Substitutions in a minibinder against the phosphocarrier protein HPr

The starting design was a helical minibinder of 84 residues that lay with its first two helices against HPr from Desulfovibrionales. All structures and outcomes described here are computational predictions, untested by experiment.

Target: MNTTDAITKQVYIRNELGLHARPAAQIAQEAAKFSAHIKLKVGDMEADAKSVLDILSLAAARGKSITLQAHGQDAEKAVGHLERFFLDGFGES

Starting design: SDEALIAKVDRQAKNLVKFMKGLLAEDDEETKRIVVPQMFERIEEVKALIAAAKDQSDPRIVKAKAALKELKKQLKEVDAELNQ

The predicted pose of the binder on its target:
């Protein structure tokens, strides 16, 4: 796609405790590896995926559907990488 | 508007207080090392919003100023402990 359009995927919270401090910090750390602008959206709320504090503000519990959206040169790689991280439950049960 | 800005200051300061409680309860040093710099950055961002507010006597602004001062002190203590 030769455009500034965002790359978007739906992801789900799989771990028992949801987006608490540890997975929020890990998401931000992984997102920071990419130059893309990455957002997590829940309803009307959105968070900069590189900001631990924004992510914590979402207060997303297990089972919550989150829209993962990125735009930039490496947006497709960023979304794919983060999607796998969500699928793995952030390494937690 | 000034009301919208002051409301944002109030909301963000309250969130930072909540996040600090979580940080103090957090046992994982790696997590704390990631959170601490972002809290410092957010504190400075909220200070800038406070400076932009026209009504400096609004109780929400006064309360936010006091909260940020205390939060910065606490955050420095956490940061120092992480470097021991």
């Amino acid at each position: 796609m030769n455009t500034t359009d965002a790359i978007t995927k739906q992801v789900y919270i799989r771990n028992e405790l949801g987006l608490h401090a540890r997975p929020a910090a890990q998401i931000a750390q992984e997102a920071a590896k990419f130059s893309a602008h990455i957002k997590l959206k829940v309803g009307d709320m959105e968070a900069d995926a590189k900001s631990v504090l924004d992510i914590l503000s979402l207060a997303a519990a297990r089972g919550k559907s989150i829209t993962l959206q990125a735009h930039g040169q490496d947006a497709e790689k960023a979304v794919g990488h983060l999607e796998r991280f969500f699928l793995d439950g952030f390494g937690e049960s | 508007s000034d009301e919208a800005l002051i409301a944002k200051v109030d909301r963000q300061a309250k969130n930072l207080v909540k996040f600090m409680k979580g940080l103090l309860a957090e046992d994982d040093e790696e997590t704390k090392r990631i959170v601490v710099p972002q809290m410092f950055e957010r504190i400075e961002e909220v200070k800038a919003l406070i400076a932009a507010a026209k009504d400096q006597s609004d109780p929400r602004i006064v309360k936010a100023k006091a909260a940020l001062k205390e939060l910065k002190k606490q955050l420095k203590e956490v940061d120092a402990e992480l470097n021991q």

On the binder's first helix, F19 rested against target L53 and L56. On the second, T31 met target A21, I34 met A25 and Q29, and M39 met L53. Binder E30 hydrogen-bonded to target Q29, Q38 to the backbone of K50 and V52, and R42 to S51, while R42 also formed a salt bridge with D54. Each candidate was compared with the parent, the best design up to that point.

The first candidate combined D to T at position 28, E to A at 30 and V to T at 35. Besides E30's bond to target Q29, D28 had grazed R22, and V35 had grazed V52 and L53. It was expected to be a weaker binder and had no reliable pose. Losing the hydrogen bond or placing a hydroxyl beside hydrophobic residues may have contributed.

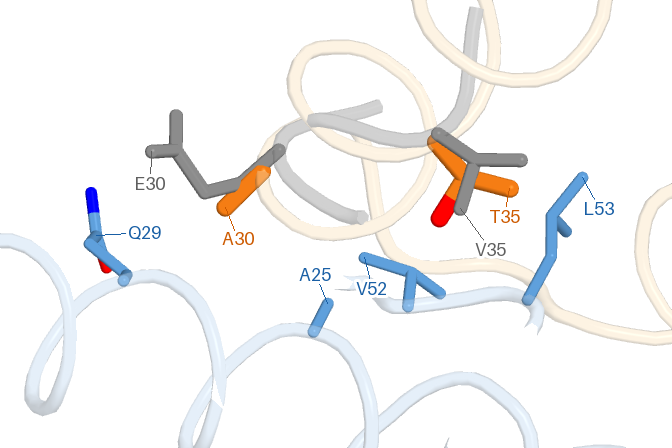
V to T at 35 and E to A at 30 near target Q29, V52 and L53, with old side chains gray, new ones orange and target residues blue. Here and below, any dashes link polar atoms that lie close in one sampled model; the text follows the consensus of the predictions, so the two can differ.

Next came F to I at position 19, E to M at 26 and D to Q at 28. F19 had covered target L53 and L56, and both acidic loop residues had brushed R22. The set was predicted to be strongly deleterious. No dependable pose emerged, possibly because negative charge was removed near the target's arginine.

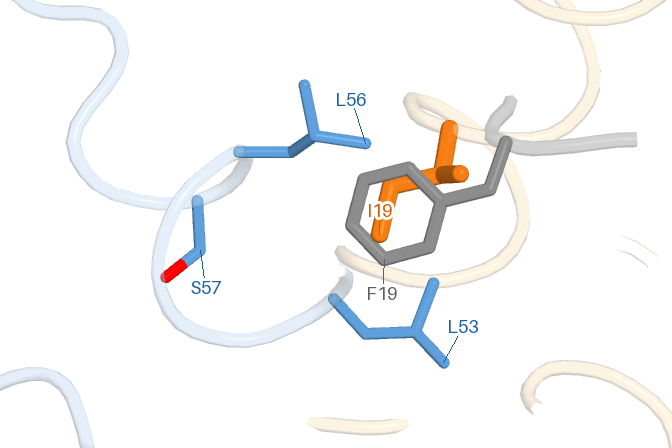
F to I at 19 beside target L53, L56 and S57.

M to E at position 39 replaced a side chain lying against target L53. A much weaker binder was expected, and its placement was uncertain. The likely cause was the cost of burying a carboxylate against leucine.

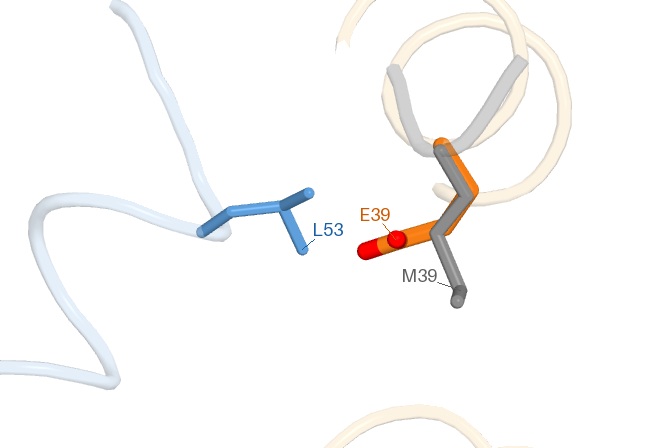
M to E at 39 near target L53, overlaid on the parent's pose.

F to N at position 19 exchanged the ring on target L53 and L56 for a small amide. This was predicted to be beneficial, and the candidate became the parent. N19 kept the L53 contact but not that with L56. The contacts did not explain the gain, though the ring may have been too bulky.

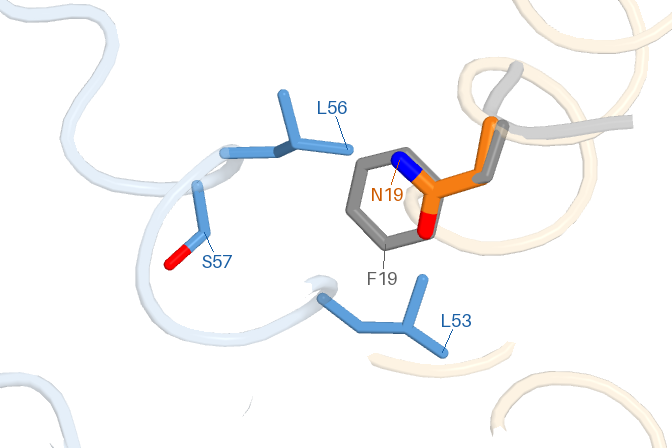
F to N at 19 with target L53, L56 and S57.

K to L at position 18, P to K at 37 and Q to K at 38 followed. Only Q38 had engaged the target steadily, along K50 to V52. The candidate was expected to be a stronger binder, and all three substitutions were retained. K38 lay against target V52 and L53, N15 reached S57, and N19 hydrogen-bonded to S57 and the L53 backbone, while I34 left A25 and Q29. The binder had apparently shifted, perhaps helped by removing a helix-distorting proline, but no substitution could be credited alone.

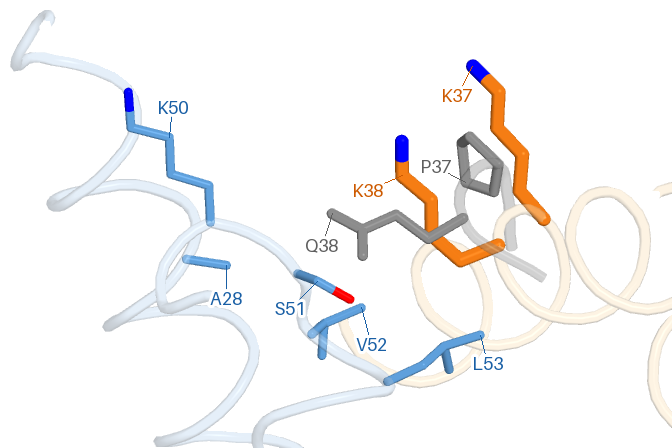
Q to K at 38 and P to K at 37 near target K50, S51, V52 and L53.

L to K at position 24 and Q to E at 74 altered loop and third-helix residues without steady target contacts. The pair was predicted to be neutral and was not kept. Neither new side chain engaged HPr.

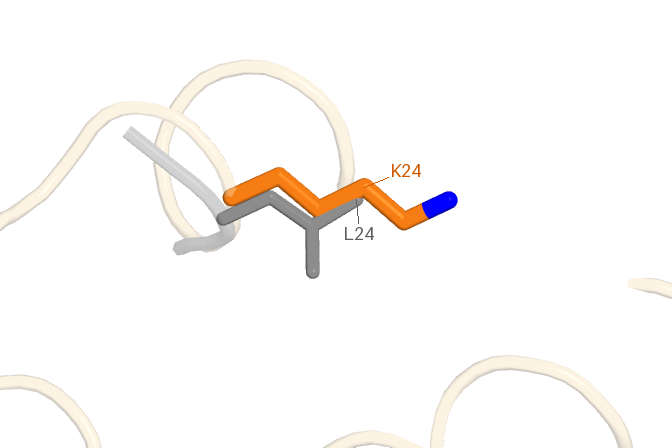
L to K at 24, with no target residue close enough to show.

Another candidate carried N to H at position 15, L to F at 16 and I to A at 34. N15 had contacted target S57, while L16 and I34 had just reached L53 and V52, respectively. Predicted binding was far weaker, with no trustworthy pose. The larger rings may have crowded the first helix against the target.

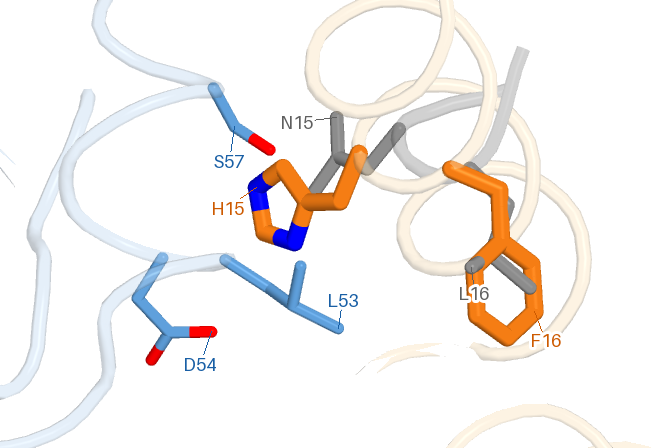
N to H at 15 and L to F at 16 near target L53, D54 and S57, overlaid on the parent's pose.

K to V at position 69 changed a third-helix residue clear of the interface. The predicted effect was neutral, and the parent stayed. Valine likewise made no lasting target contact.

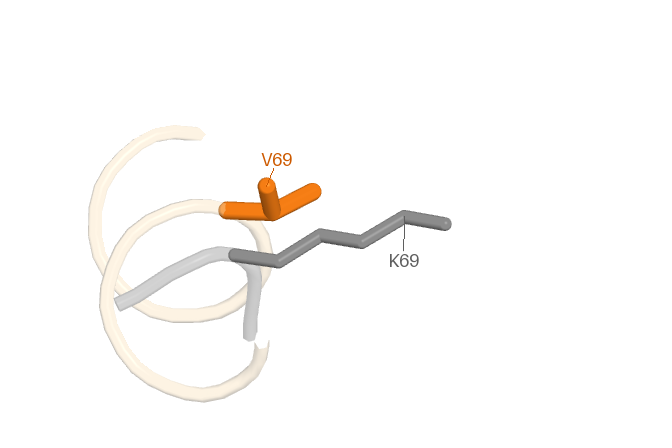
K to V at 69, with no target residue in range.

N to D at position 15, E to V at 26 and T to E at 31 were then combined. N15 had touched target S57, and T31 had touched A21. In this parent, E26 lay on A21 and hydrogen-bonded to H20 and the R22 backbone. The combination was predicted to be highly deleterious and gave no settled pose. Valine could not supply those side-chain bonds, although the two new charges may also have mattered.

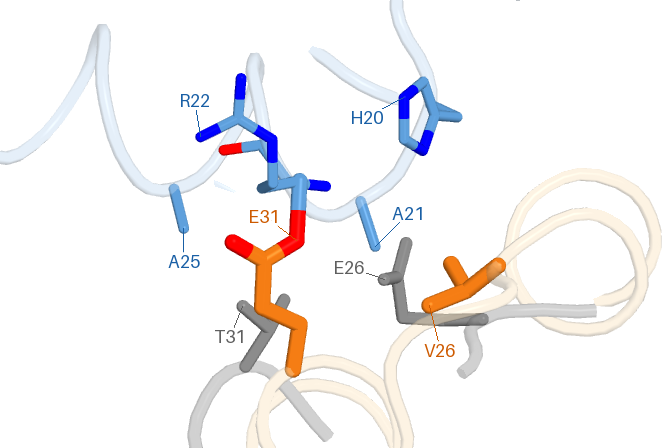
T to E at 31 and E to V at 26 beside target H20, A21, R22 and A25.

A to D at position 67 introduced a charge at a third-helix site with no regular target contact. Expected binding was essentially unchanged, so the parent was retained. The aspartate also stayed off the interface.

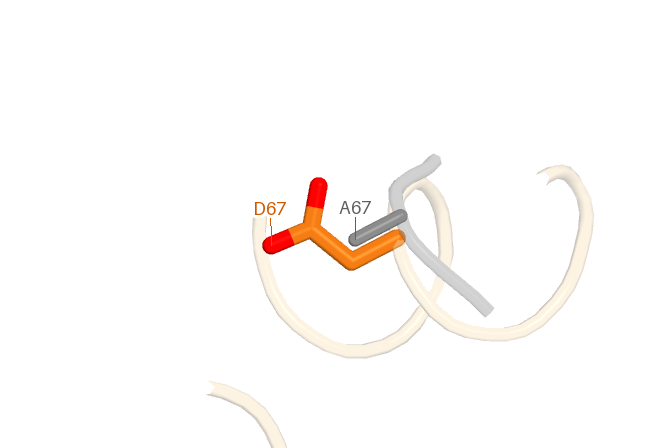
A to D at 67, with no target residue nearby.

The next candidate had N to F at position 19, R to Y at 33 and K to E at 38. N19 had bonded to target L53 and S57, K38 had lain on V52 and L53, and R33 had no steady partner. It was expected to bind more weakly. E38 hydrogen-bonded to target S51 and the V52 and L53 backbone, and F19, E30 and I34 regained their original contacts. However, N19's bonds were gone, N15 left S57, and E26 lost H20 and A21, suggesting a return toward the less favorable starting arrangement.

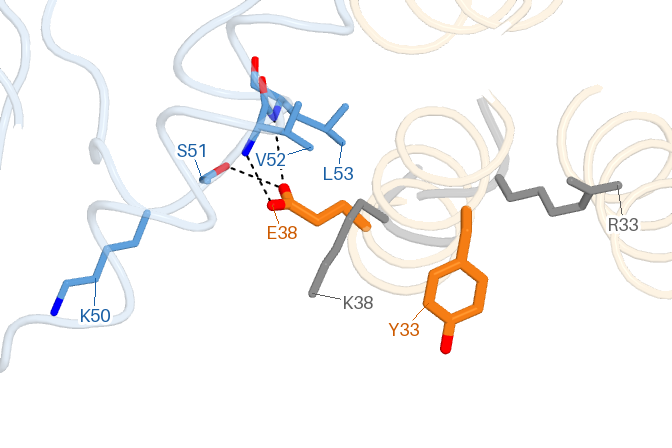
K to E at 38 and R to Y at 33, with target K50, S51, V52 and L53.

E to N at position 26 was paired with R to L at 42. E26 had held target H20 to R22, and R42 had lain on L53 while pairing with D54. The candidate was expected to be a far weaker binder and could not be placed reliably. Either lost charge could have been responsible.

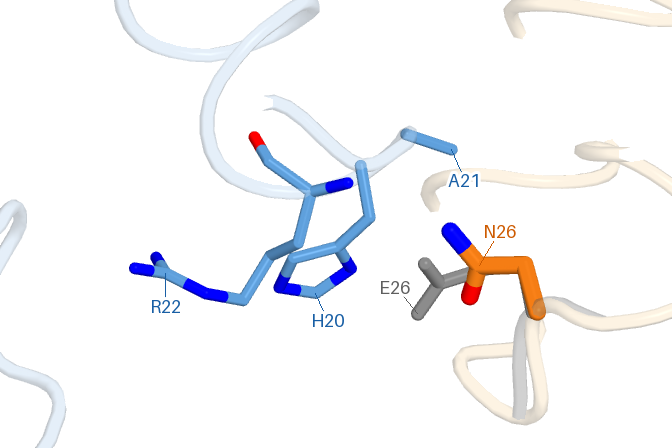
E to N at 26 near target H20, A21 and R22, overlaid on the parent's pose.

N to D at position 15, N to F at 19 and K to F at 38 replaced residues contacting target V52, L53 and S57. Together they were predicted to be severely deleterious, leaving the pose unresolved. Phenylalanine could not reproduce N19's hydrogen bonds, and D15 may have been repelled by target D54.

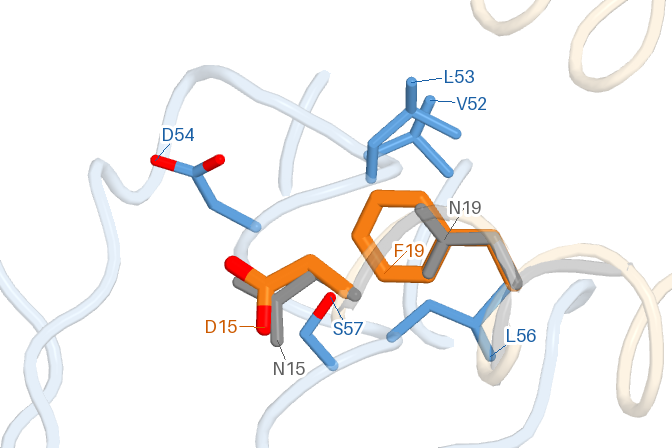
N to F at 19 and N to D at 15 near target L53, D54, L56 and S57, overlaid on the parent's pose.

L to V at position 71 shortened a third-helix side chain that did not engage HPr. This was predicted to be neutral and was set aside. V71 gained no target contact.

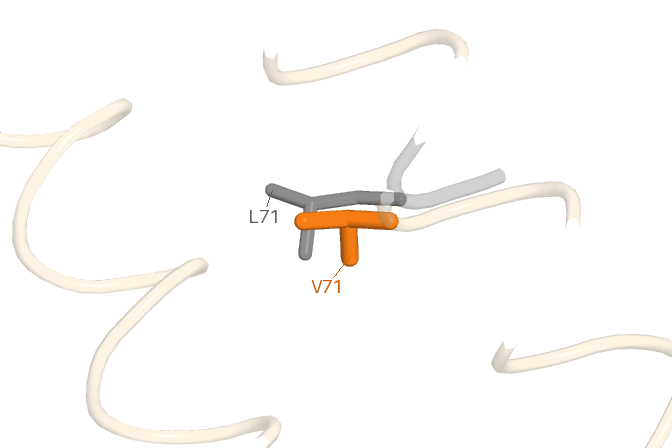
L to V at 71, with no target residue within reach.

A further candidate combined N to L at position 15, M to E at 39 and R to Q at 42. N15 had met target S57, M39 and R42 had met L53, and R42 had also paired with D54. Much weaker binding was expected, and no credible pose was found. E39 had been strongly unfavorable alone in an earlier parent and may have sufficed here.

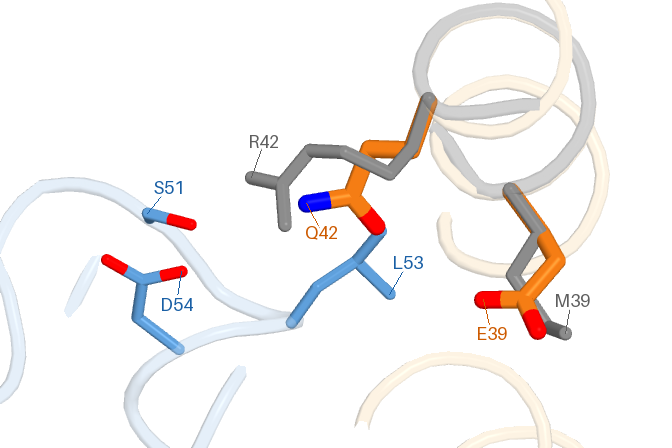
R to Q at 42 and M to E at 39 near target S51, L53 and D54, overlaid on the parent's pose.

L to F at position 16 and R to L at 42 changed residues near target L53, L16 touching it lightly and R42 also reaching D54. The prediction was strongly deleterious, without a well-defined pose. Crowding by the ring and loss of the salt bridge were both plausible causes.

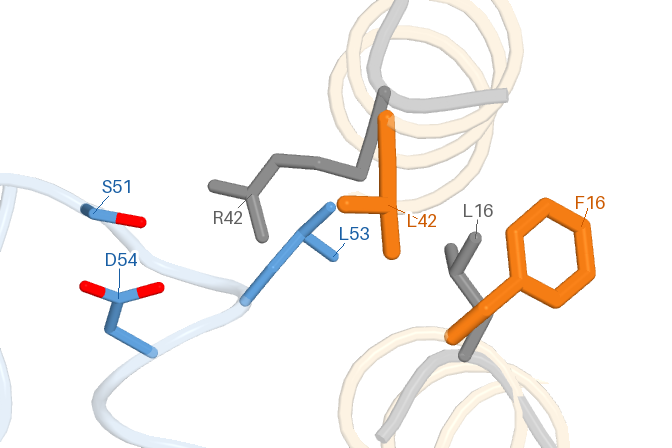
R to L at 42 and L to F at 16 near target S51, L53 and D54, overlaid on the parent's pose.

L to K at position 24 was then joined with L to V at 71, neither leucine having a steady target contact. This candidate was expected to be a stronger binder and became the parent. K24 lay against target H20, L18 reached S57, and G22 formed a backbone-to-backbone hydrogen bond with A21. Binder E26 moved to target L17, giving up its hold on H20 to R22. Both substitutions had appeared in neutral candidates, so they may have reshaped the loop jointly, although V71 remained off the interface.

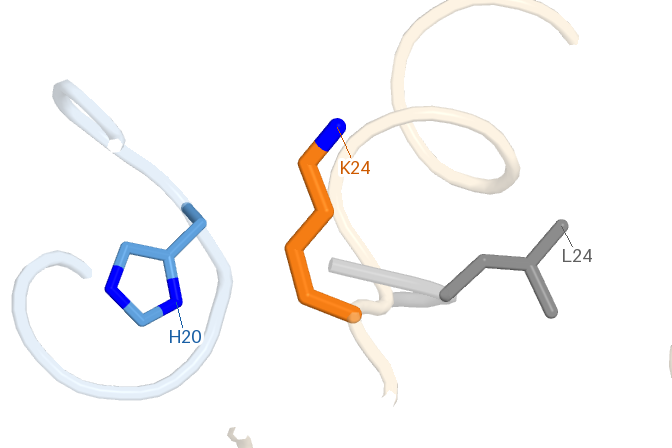
L to K at 24 beside target H20, with the previous binder overlaid on the new pose.

D to L at position 27 replaced the loop residue that now lay on target A21 and hydrogen-bonded to H20 and the R22 backbone. It was predicted to be highly deleterious, and no convincing pose remained. Leucine's inability to accept those bonds was the likely reason.

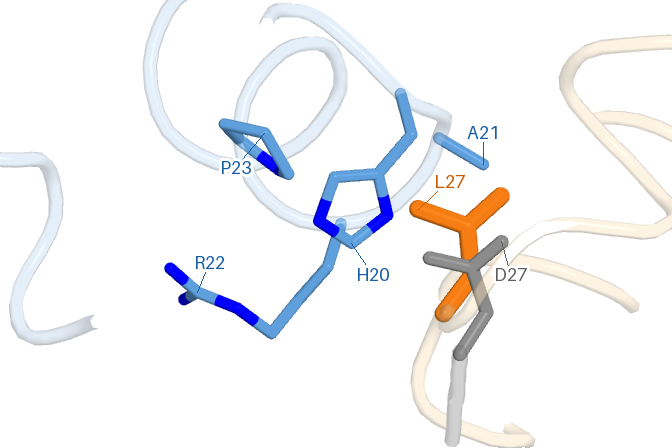
D to L at 27 near target H20, A21 and R22, overlaid on the parent's pose.

The best design carried L18, N19, K24, K37, K38 and V71. It was expected to be a far stronger binder than the starting design, and its interface was predicted with confidence.

Final design: SDEALIAKVDRQAKNLVLNMKGLKAEDDEETKRIVVKKMFERIEEVKALIAAAKDQSDPRIVKAKAALKEVKKQLKEVDAELNQ

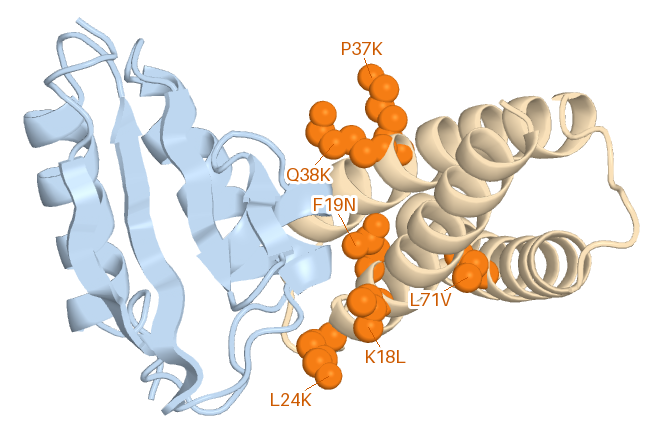
The final complex, with the target pale blue, the binder pale orange and side chains differing from the start as orange spheres.

Overall, the predictions favored covering target V52, L53 and L56 with nonpolar groups, supplied by binder V35, M39 and probably the aliphatic stems of K38 and R42. Beside this patch they favored a small amide at binder position 19, bonding to target S57 and the L53 backbone, with N15 and L18 also against S57. At target H20 to R22 they favored an acidic hydrogen-bond acceptor, D27 in the final binder, supported by G22, K24 and T31. They argued against glutamate at binder position 39, leucine at 27 and phenylalanine at 19. Replacing N15, L16, E26 or R42 also looked unfavorable, though these were only changed alongside other residues.